User: What is the target, and where does the binder sit?

Reply: It is a DksA C4-type domain-containing protein from Candidatus Yanofskybacteria, possibly just one domain of it. The site combines helical surface near both ends of the chain with the adjoining loops. Every structure and binding outcome discussed here is a computed prediction, not a measurement.

User: Here is the target: MTIDELQKLYESLEAEEKTLKDQLNRIANKNPAVKGDYEVRVPNYGDEDEENIQESVDLDSNMAMVNELETKLREIEETKKKIKDGTYGKTN

And the starting minibinder: SEEEEEEEAEEEIEEEVEELMKDLKPDAKEPLKILFKQIKALKGDDGPEDDETIQNLFADFITLLDEIKKQGNPKAAKKLQKIIQKFAS

Modelled complex:
């Protein structure tokens, strides 16, 4: 890969990481008891309705999204680490 | 004129590195010198431009960029980005 390709890749990874973190912050709170874990925020962000009546539906949808976003963030973190270590694209 | 084009590109990068050096704290100056040596090695006909060398240079660039940002100097970080863009183009 060229320097230009690496720079574009790293910038796109950082942009996606920021987007995913912003999305997580809108639907979840960081869990202070477990580092790097997020708890789904029940009331603040749903466009749908009443916080307490819709709680069960919002939790299921937000839990699925949190799991997906956390997985994507972990993959981005791993890729960024490989780039910073100079090992991106290597497989043993 | 085969050698003049390479000398002009190296001189531009060197001038920009000198300007960036004046904006940095001493802690960041040494990593910039190392990065510049890597850039000069790739611009010269010193050896192979393999993927490992390119990735190591980019790793050093990103590490220095993050350090400059942590020191609260986003203008210097932008200057470093421009230097790398000129090298890559």

What holds them together?

Reply: Mainly the binder's third helix. Its F58 nestles among target I3, L6, Q7, Y10 and I83, with binder I54 and I62 on either side. Farther along, binder D66 pairs with target K84. Each round alters the binder and is compared with the baseline, the best design so far.

User: Round 1 changes F to Y at position 61 and D to E at 66. F61 has no stable contact, while D66 forms a salt bridge with target K84 near the like-charged target E14. What happens?

Reply: The variant is predicted to bind more tightly and becomes the baseline. E66 keeps both charge interactions and adds a hydrogen bond to target Y10, while Y61 grazes target Q7. Glutamate's longer reach may help, though the two substitutions share the result.

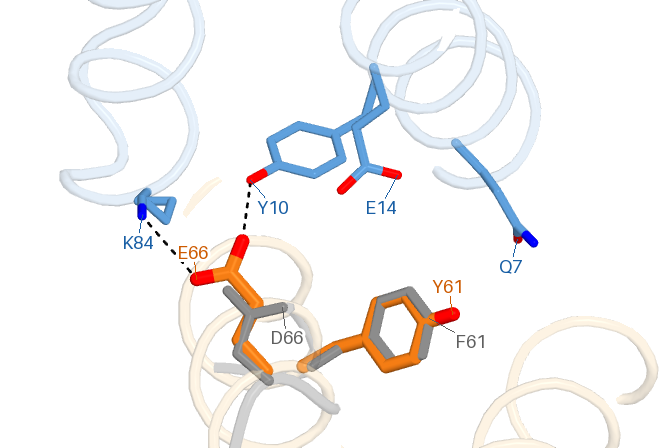
D to E at 66 and F to Y at 61 beside target Q7, Y10, E14 and K84, with old side chains gray, new ones orange and target residues blue. Only one of the repeated predictions is pictured each time, with dashes for its possible hydrogen bonds; the text goes by what most predictions agree on, which may be fewer bonds.

User: Round 2 changes I to E at position 62 and E to Q at 66. I62 rests against target Y10 and K84, the residues E66 bonds with.

Reply: This scores far below the baseline, with no reliable binding pose. Putting charge on a hydrophobic contact and neutralizing the salt bridge could each be costly.

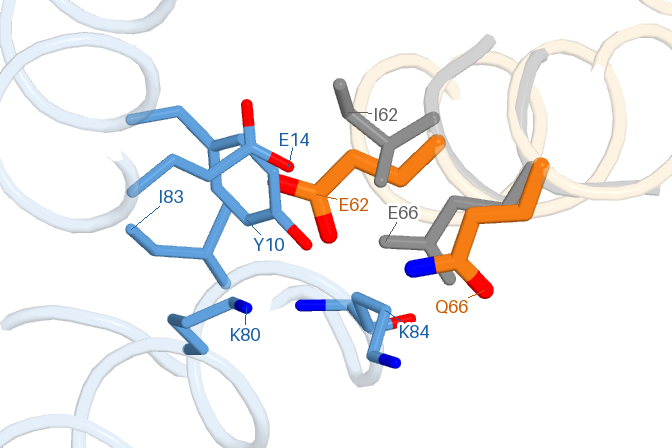
I to E at 62 and E to Q at 66, overlaid on the baseline pose near target Y10, E14 and K84.

User: Round 3 combines Y to F at position 61, E to Q at 66 and Q to M at 85. Y61 grazes target Q7, E66 bonds with target Y10 and K84, and Q85 has no lasting partner.

Reply: Predicted binding is much weaker, and the binder's placement is uncertain. The starting design already has F61, so suspicion falls mostly on losing the charge at 66.

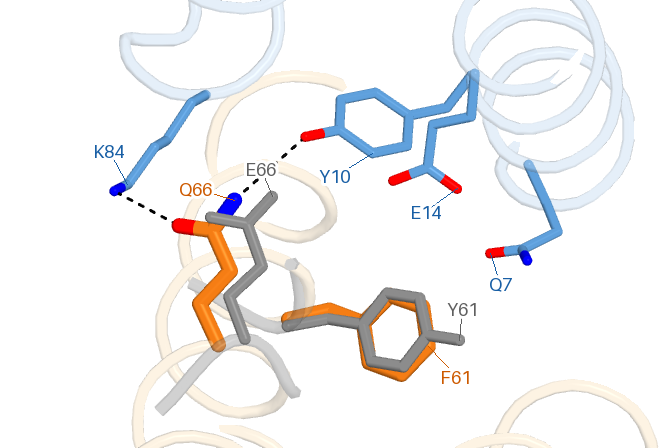
E to Q at 66 and Y to F at 61, with target Q7, Y10, E14 and K84.

User: Round 4 makes D to S at position 51 and E to K at 66. D51 hydrogen-bonds to the backbone of target M1, and E66 pairs with target K84.

Reply: It falls far below the baseline and yields no trustworthy pose. Lysine might suit target E14, but probably repels target K84. The shorter serine may also miss its backbone partner.

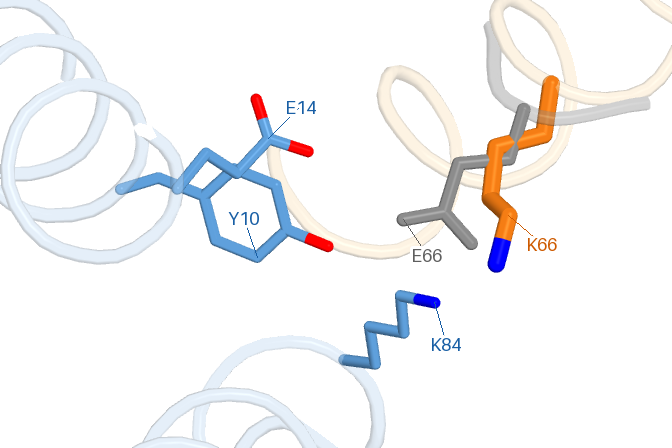
E to K at 66 near target Y10, E14 and K84.

User: Round 5 has Q to M at position 55, L to R at 57 and Q to L at 85. Q55 lies against target G86 and Y88, hydrogen-bonding to the latter's backbone. L57 brushes target I3, and Q85 is free.

Reply: The design is predicted to bind more weakly. M55 touches target L6, G86 and Y88 without the hydrogen bond, and R57 has no stable partner. L85 reaches target D4 and Q7, and binder Q81 also meets that glutamine. Added contacts evidently need not improve a prediction.

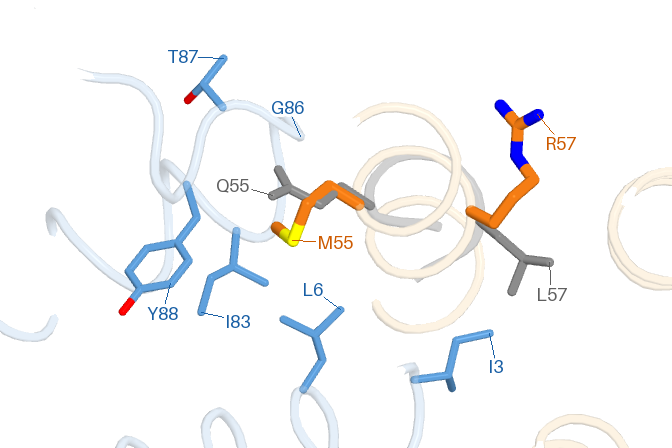
Q to M at 55 and L to R at 57, with target I3, L6, G86 and Y88.

User: Round 6 changes Y to Q at position 61, E to S at 66 and Q to S at 85. Of these, only E66 has substantial contacts, with target Y10 and K84.

Reply: The result is far below the baseline, with no dependable pose. Serine is short and uncharged, so the missing salt bridge is again a likely contributor.

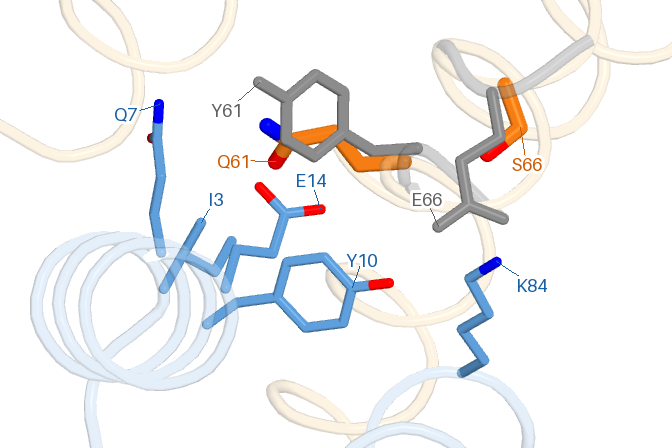
E to S at 66 and Y to Q at 61, near target Q7, Y10, E14 and K84.

User: Round 7 tries I to P at position 54 and F to I at 87. I54 packs against target T2 and I3, and F87 skims that same isoleucine.

Reply: It scores level with the baseline, which stays. P54 keeps only target I3 and I87 has no regular contact, while binder L57 and A88 settle against target I3 and D4, respectively. Proline may be tolerated because it sits near the helix's start, where it disrupts less.

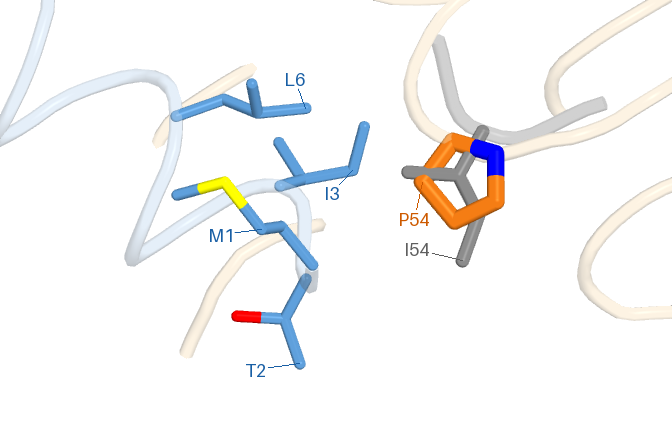
I to P at 54 beside target M1, T2, I3 and L6.

User: Round 8 brings E to I at position 6, in the first helix, and E to L at 49, in a loop. Neither consistently touches the target.

Reply: Predicted binding is essentially unchanged, so neither is kept. Both new residues stay off the interface, which probably explains it. Elsewhere, binder L57 replaces F58 against target I3, and binder I62 loses touch with target K84.

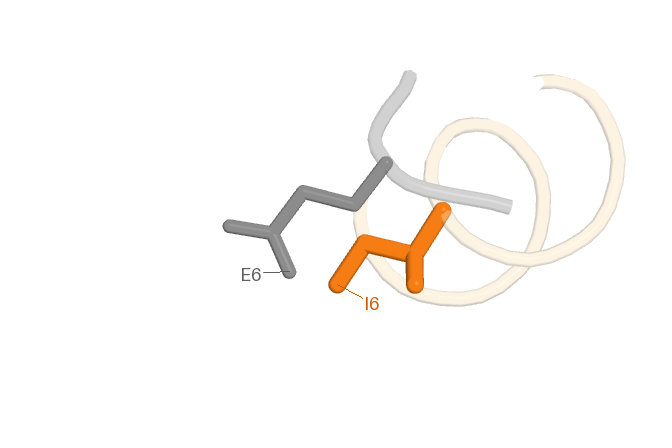
E to I at 6, with no target residue close enough to draw.

User: Round 9 changes I to Y at position 54 and I to Q at 62. The first isoleucine contacts target T2 and I3, the second target Y10 and K84.

Reply: Binding is predicted to be far weaker, and no convincing pose emerges. Tyrosine may crowd the target's N-terminus, and glutamine may be too polar beside the ring of target Y10.

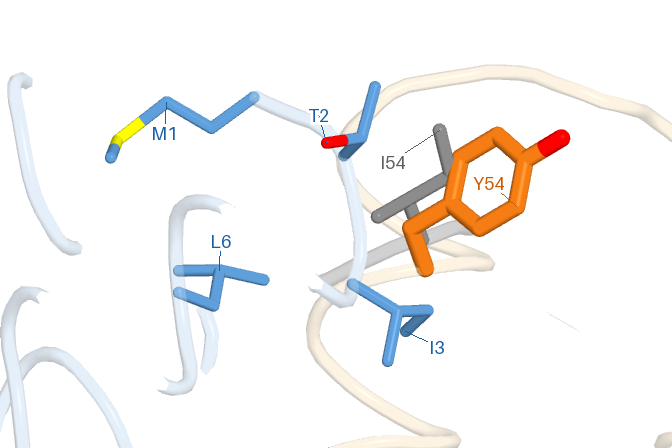
I to Y at 54 beside target M1, T2, I3 and L6.

User: Round 10 makes F to Y at position 58 and E to R at 66. F58 sits among target I3, L6, Q7, Y10 and I83, and E66 pairs with target K84.

Reply: The variant scores far below the baseline and cannot be placed reliably. A hydroxyl may fit poorly in that largely hydrophobic pocket, but the charge reversal could explain the drop by itself.

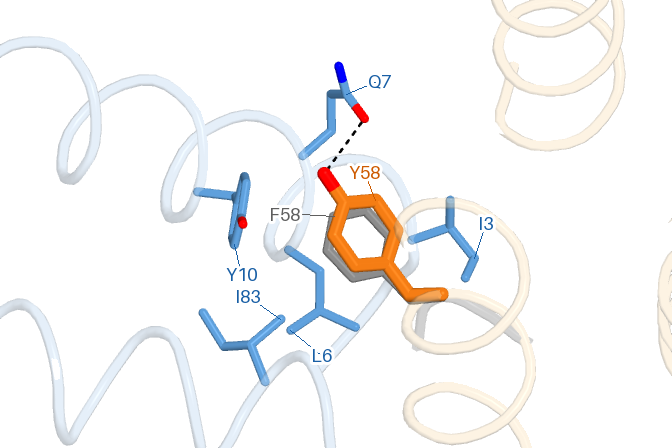
F to Y at 58 among target I3, L6, Q7, Y10 and I83.

User: Round 11 uses Q to L at position 55 and I to W at 62. Q55 touches target G86 and Y88, and I62 touches target Y10 and K84.

Reply: This one is predicted to bind more weakly. L55 contacts target L6, G86 and Y88 without hydrogen bonding. W62 keeps only target Y10, to which binder E66 loses its hydrogen bond. Binder L57 and Y61 pack against target I3 and Q7, respectively. Tryptophan's bulk may disturb its neighbors.

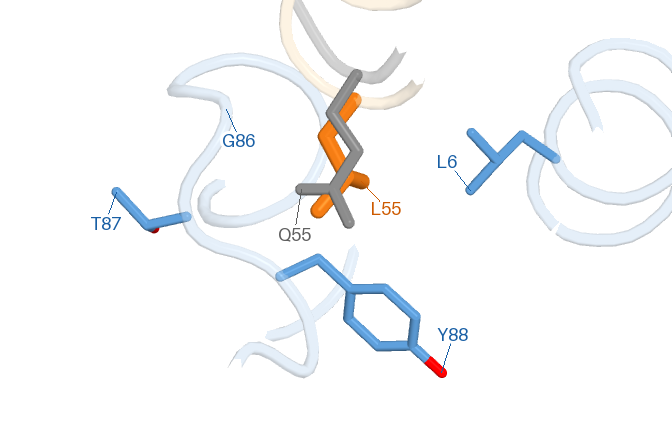
Q to L at 55 with target L6, G86, T87 and Y88.

User: Round 12 combines E to A at position 7, Q to V at 55 and Q to A at 85. Only Q55 engages the target, at G86 and Y88.

Reply: It roughly ties the baseline and is not kept. V55 touches just target G86, neither alanine makes steady contact, and binder I54 gains target M1. The glutamine's hydrogen bond therefore looks dispensable.

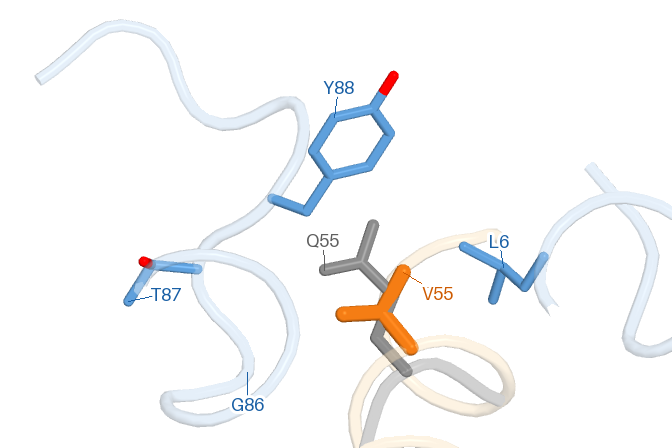
Q to V at 55 with target L6, G86, T87 and Y88.

User: Round 13 changes A to D at position 59, T to S at 63 and F to D at 87. A59 rests on target K84, T63 brushes it, and F87 skims target I3.

Reply: It lands far below the baseline, without a credible pose. Aspartate may be awkward at the close contact at 59 or near hydrophobic target I3, but the cause is unresolved.

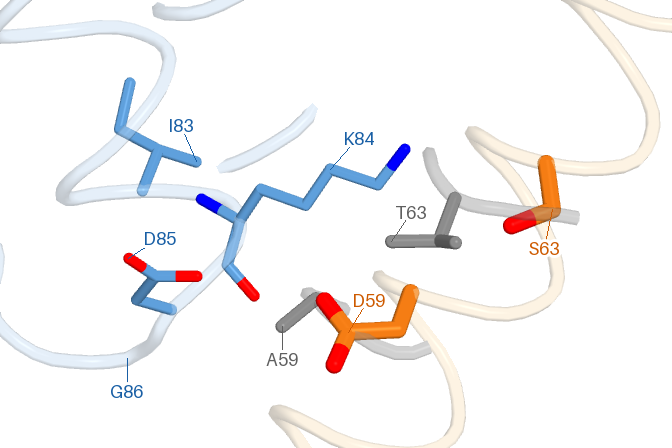
A to D at 59 and T to S at 63, beside target I83, K84, D85 and G86.

User: Round 14 has A to K at position 59 and E to V at 66. Both old residues contact target K84, and E66 also bonds with target Y10.

Reply: Weaker binding is predicted. K59 lies against target D85, and V66 only grazes target K84. Binder L57 and A88 gain target I3 and D4, respectively. A pose can thus survive without the salt bridge, though its loss probably costs something.

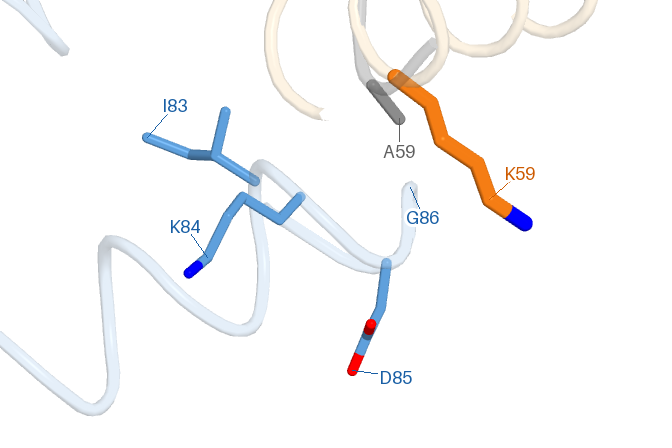
A to K at 59 beside target I83, K84, D85 and G86.

User: Round 15 makes I to R at position 62 and F to M at 87. I62 packs against target Y10 and K84, while F87 skims target I3.

Reply: The pair scores far below the baseline, leaving the pose uncertain. Since F87 could be replaced in round 7, the likelier cause is arginine, which brings bulk and positive charge next to target K84.

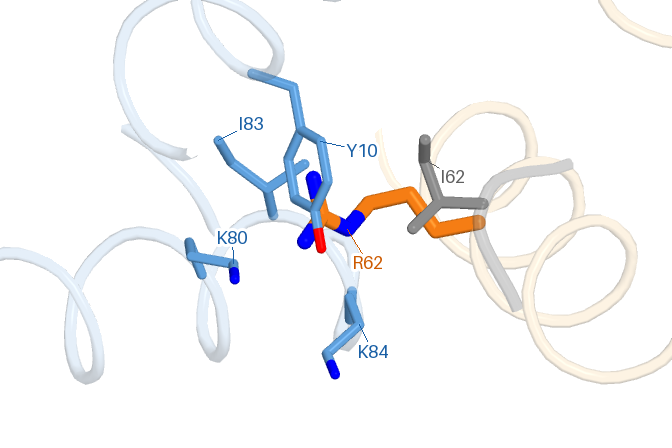
I to R at 62, overlaid on the baseline pose near target Y10, K80, I83 and K84.

User: Round 16 changes Q to A at position 55 and T to N at 63. Q55 touches target G86 and Y88, and T63 brushes target K84.

Reply: This is predicted to bind more tightly and becomes the baseline. A55 keeps only target G86, while N63 hydrogen-bonds to the backbone of target K84. That bond plausibly helps, although the smaller residue at 55 may contribute.

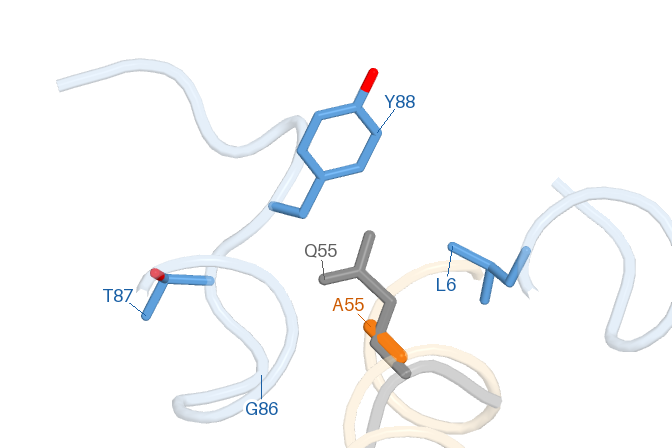
Q to A at 55 with target L6, G86, T87 and Y88.

User: Round 17 makes A to V at position 55, K to R at 75 and F to H at 87. A55 touches target G86, K75 has no stable contact, and F87 skims target I3.

Reply: It scores above the baseline, and all three substitutions are kept. V55 still touches target G86, R75 and H87 have no steady partners, and binder E52 loses a salt bridge with target K90. These contacts do not explain the gain.

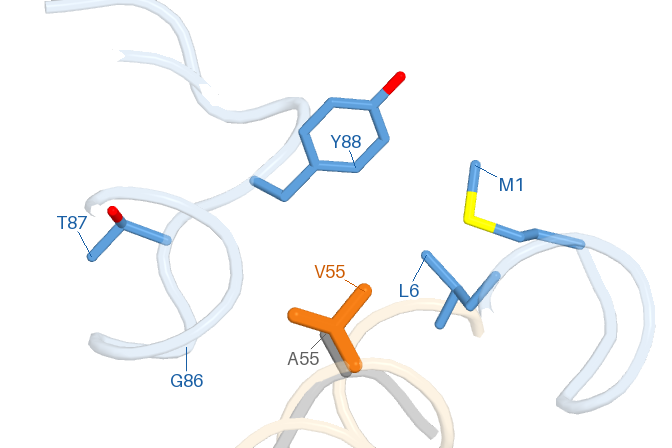
A to V at 55 with target M1, L6, G86, T87 and Y88.

User: Which design is best overall?

Reply: The round 17 design, which scores far above the start and has a confidently modelled interface. It carries V55, Y61, N63, E66, R75 and H87: SEEEEEEEAEEEIEEEVEELMKDLKPDAKEPLKILFKQIKALKGDDGPEDDETIVNLFADYINLLEEIKKQGNPRAAKKLQKIIQKHAS

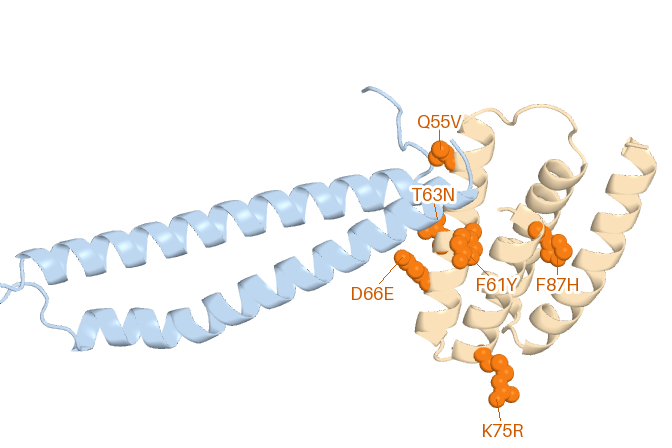
The final complex, with the target pale blue, the binder pale orange and side chains that differ from the start as orange spheres.

User: What does this target want from a binder?

Reply: The predictions favor a helix with a hydrophobic center and polar anchors at its ends. Binder F58 fills the pocket formed by target I3, L6, Q7, Y10 and I83, binder I54 and L57 cover target I3, and binder I62 lies against target Y10 and K84. Around that lysine, they favor a small A59, an N63 that bonds to its backbone, and an E66 that pairs with its charge while reaching target Y10. At the other end, binder D51 holds the backbone of target M1, and a compact valine or alanine at 55 suits target G86.

They disfavor polar, charged or very bulky residues at 62, neutral or positive ones at 66, charge at 59, and methionine or leucine at 55. Because substitutions always come in groups, these preferences are inferences, best supported at positions 62 and 66.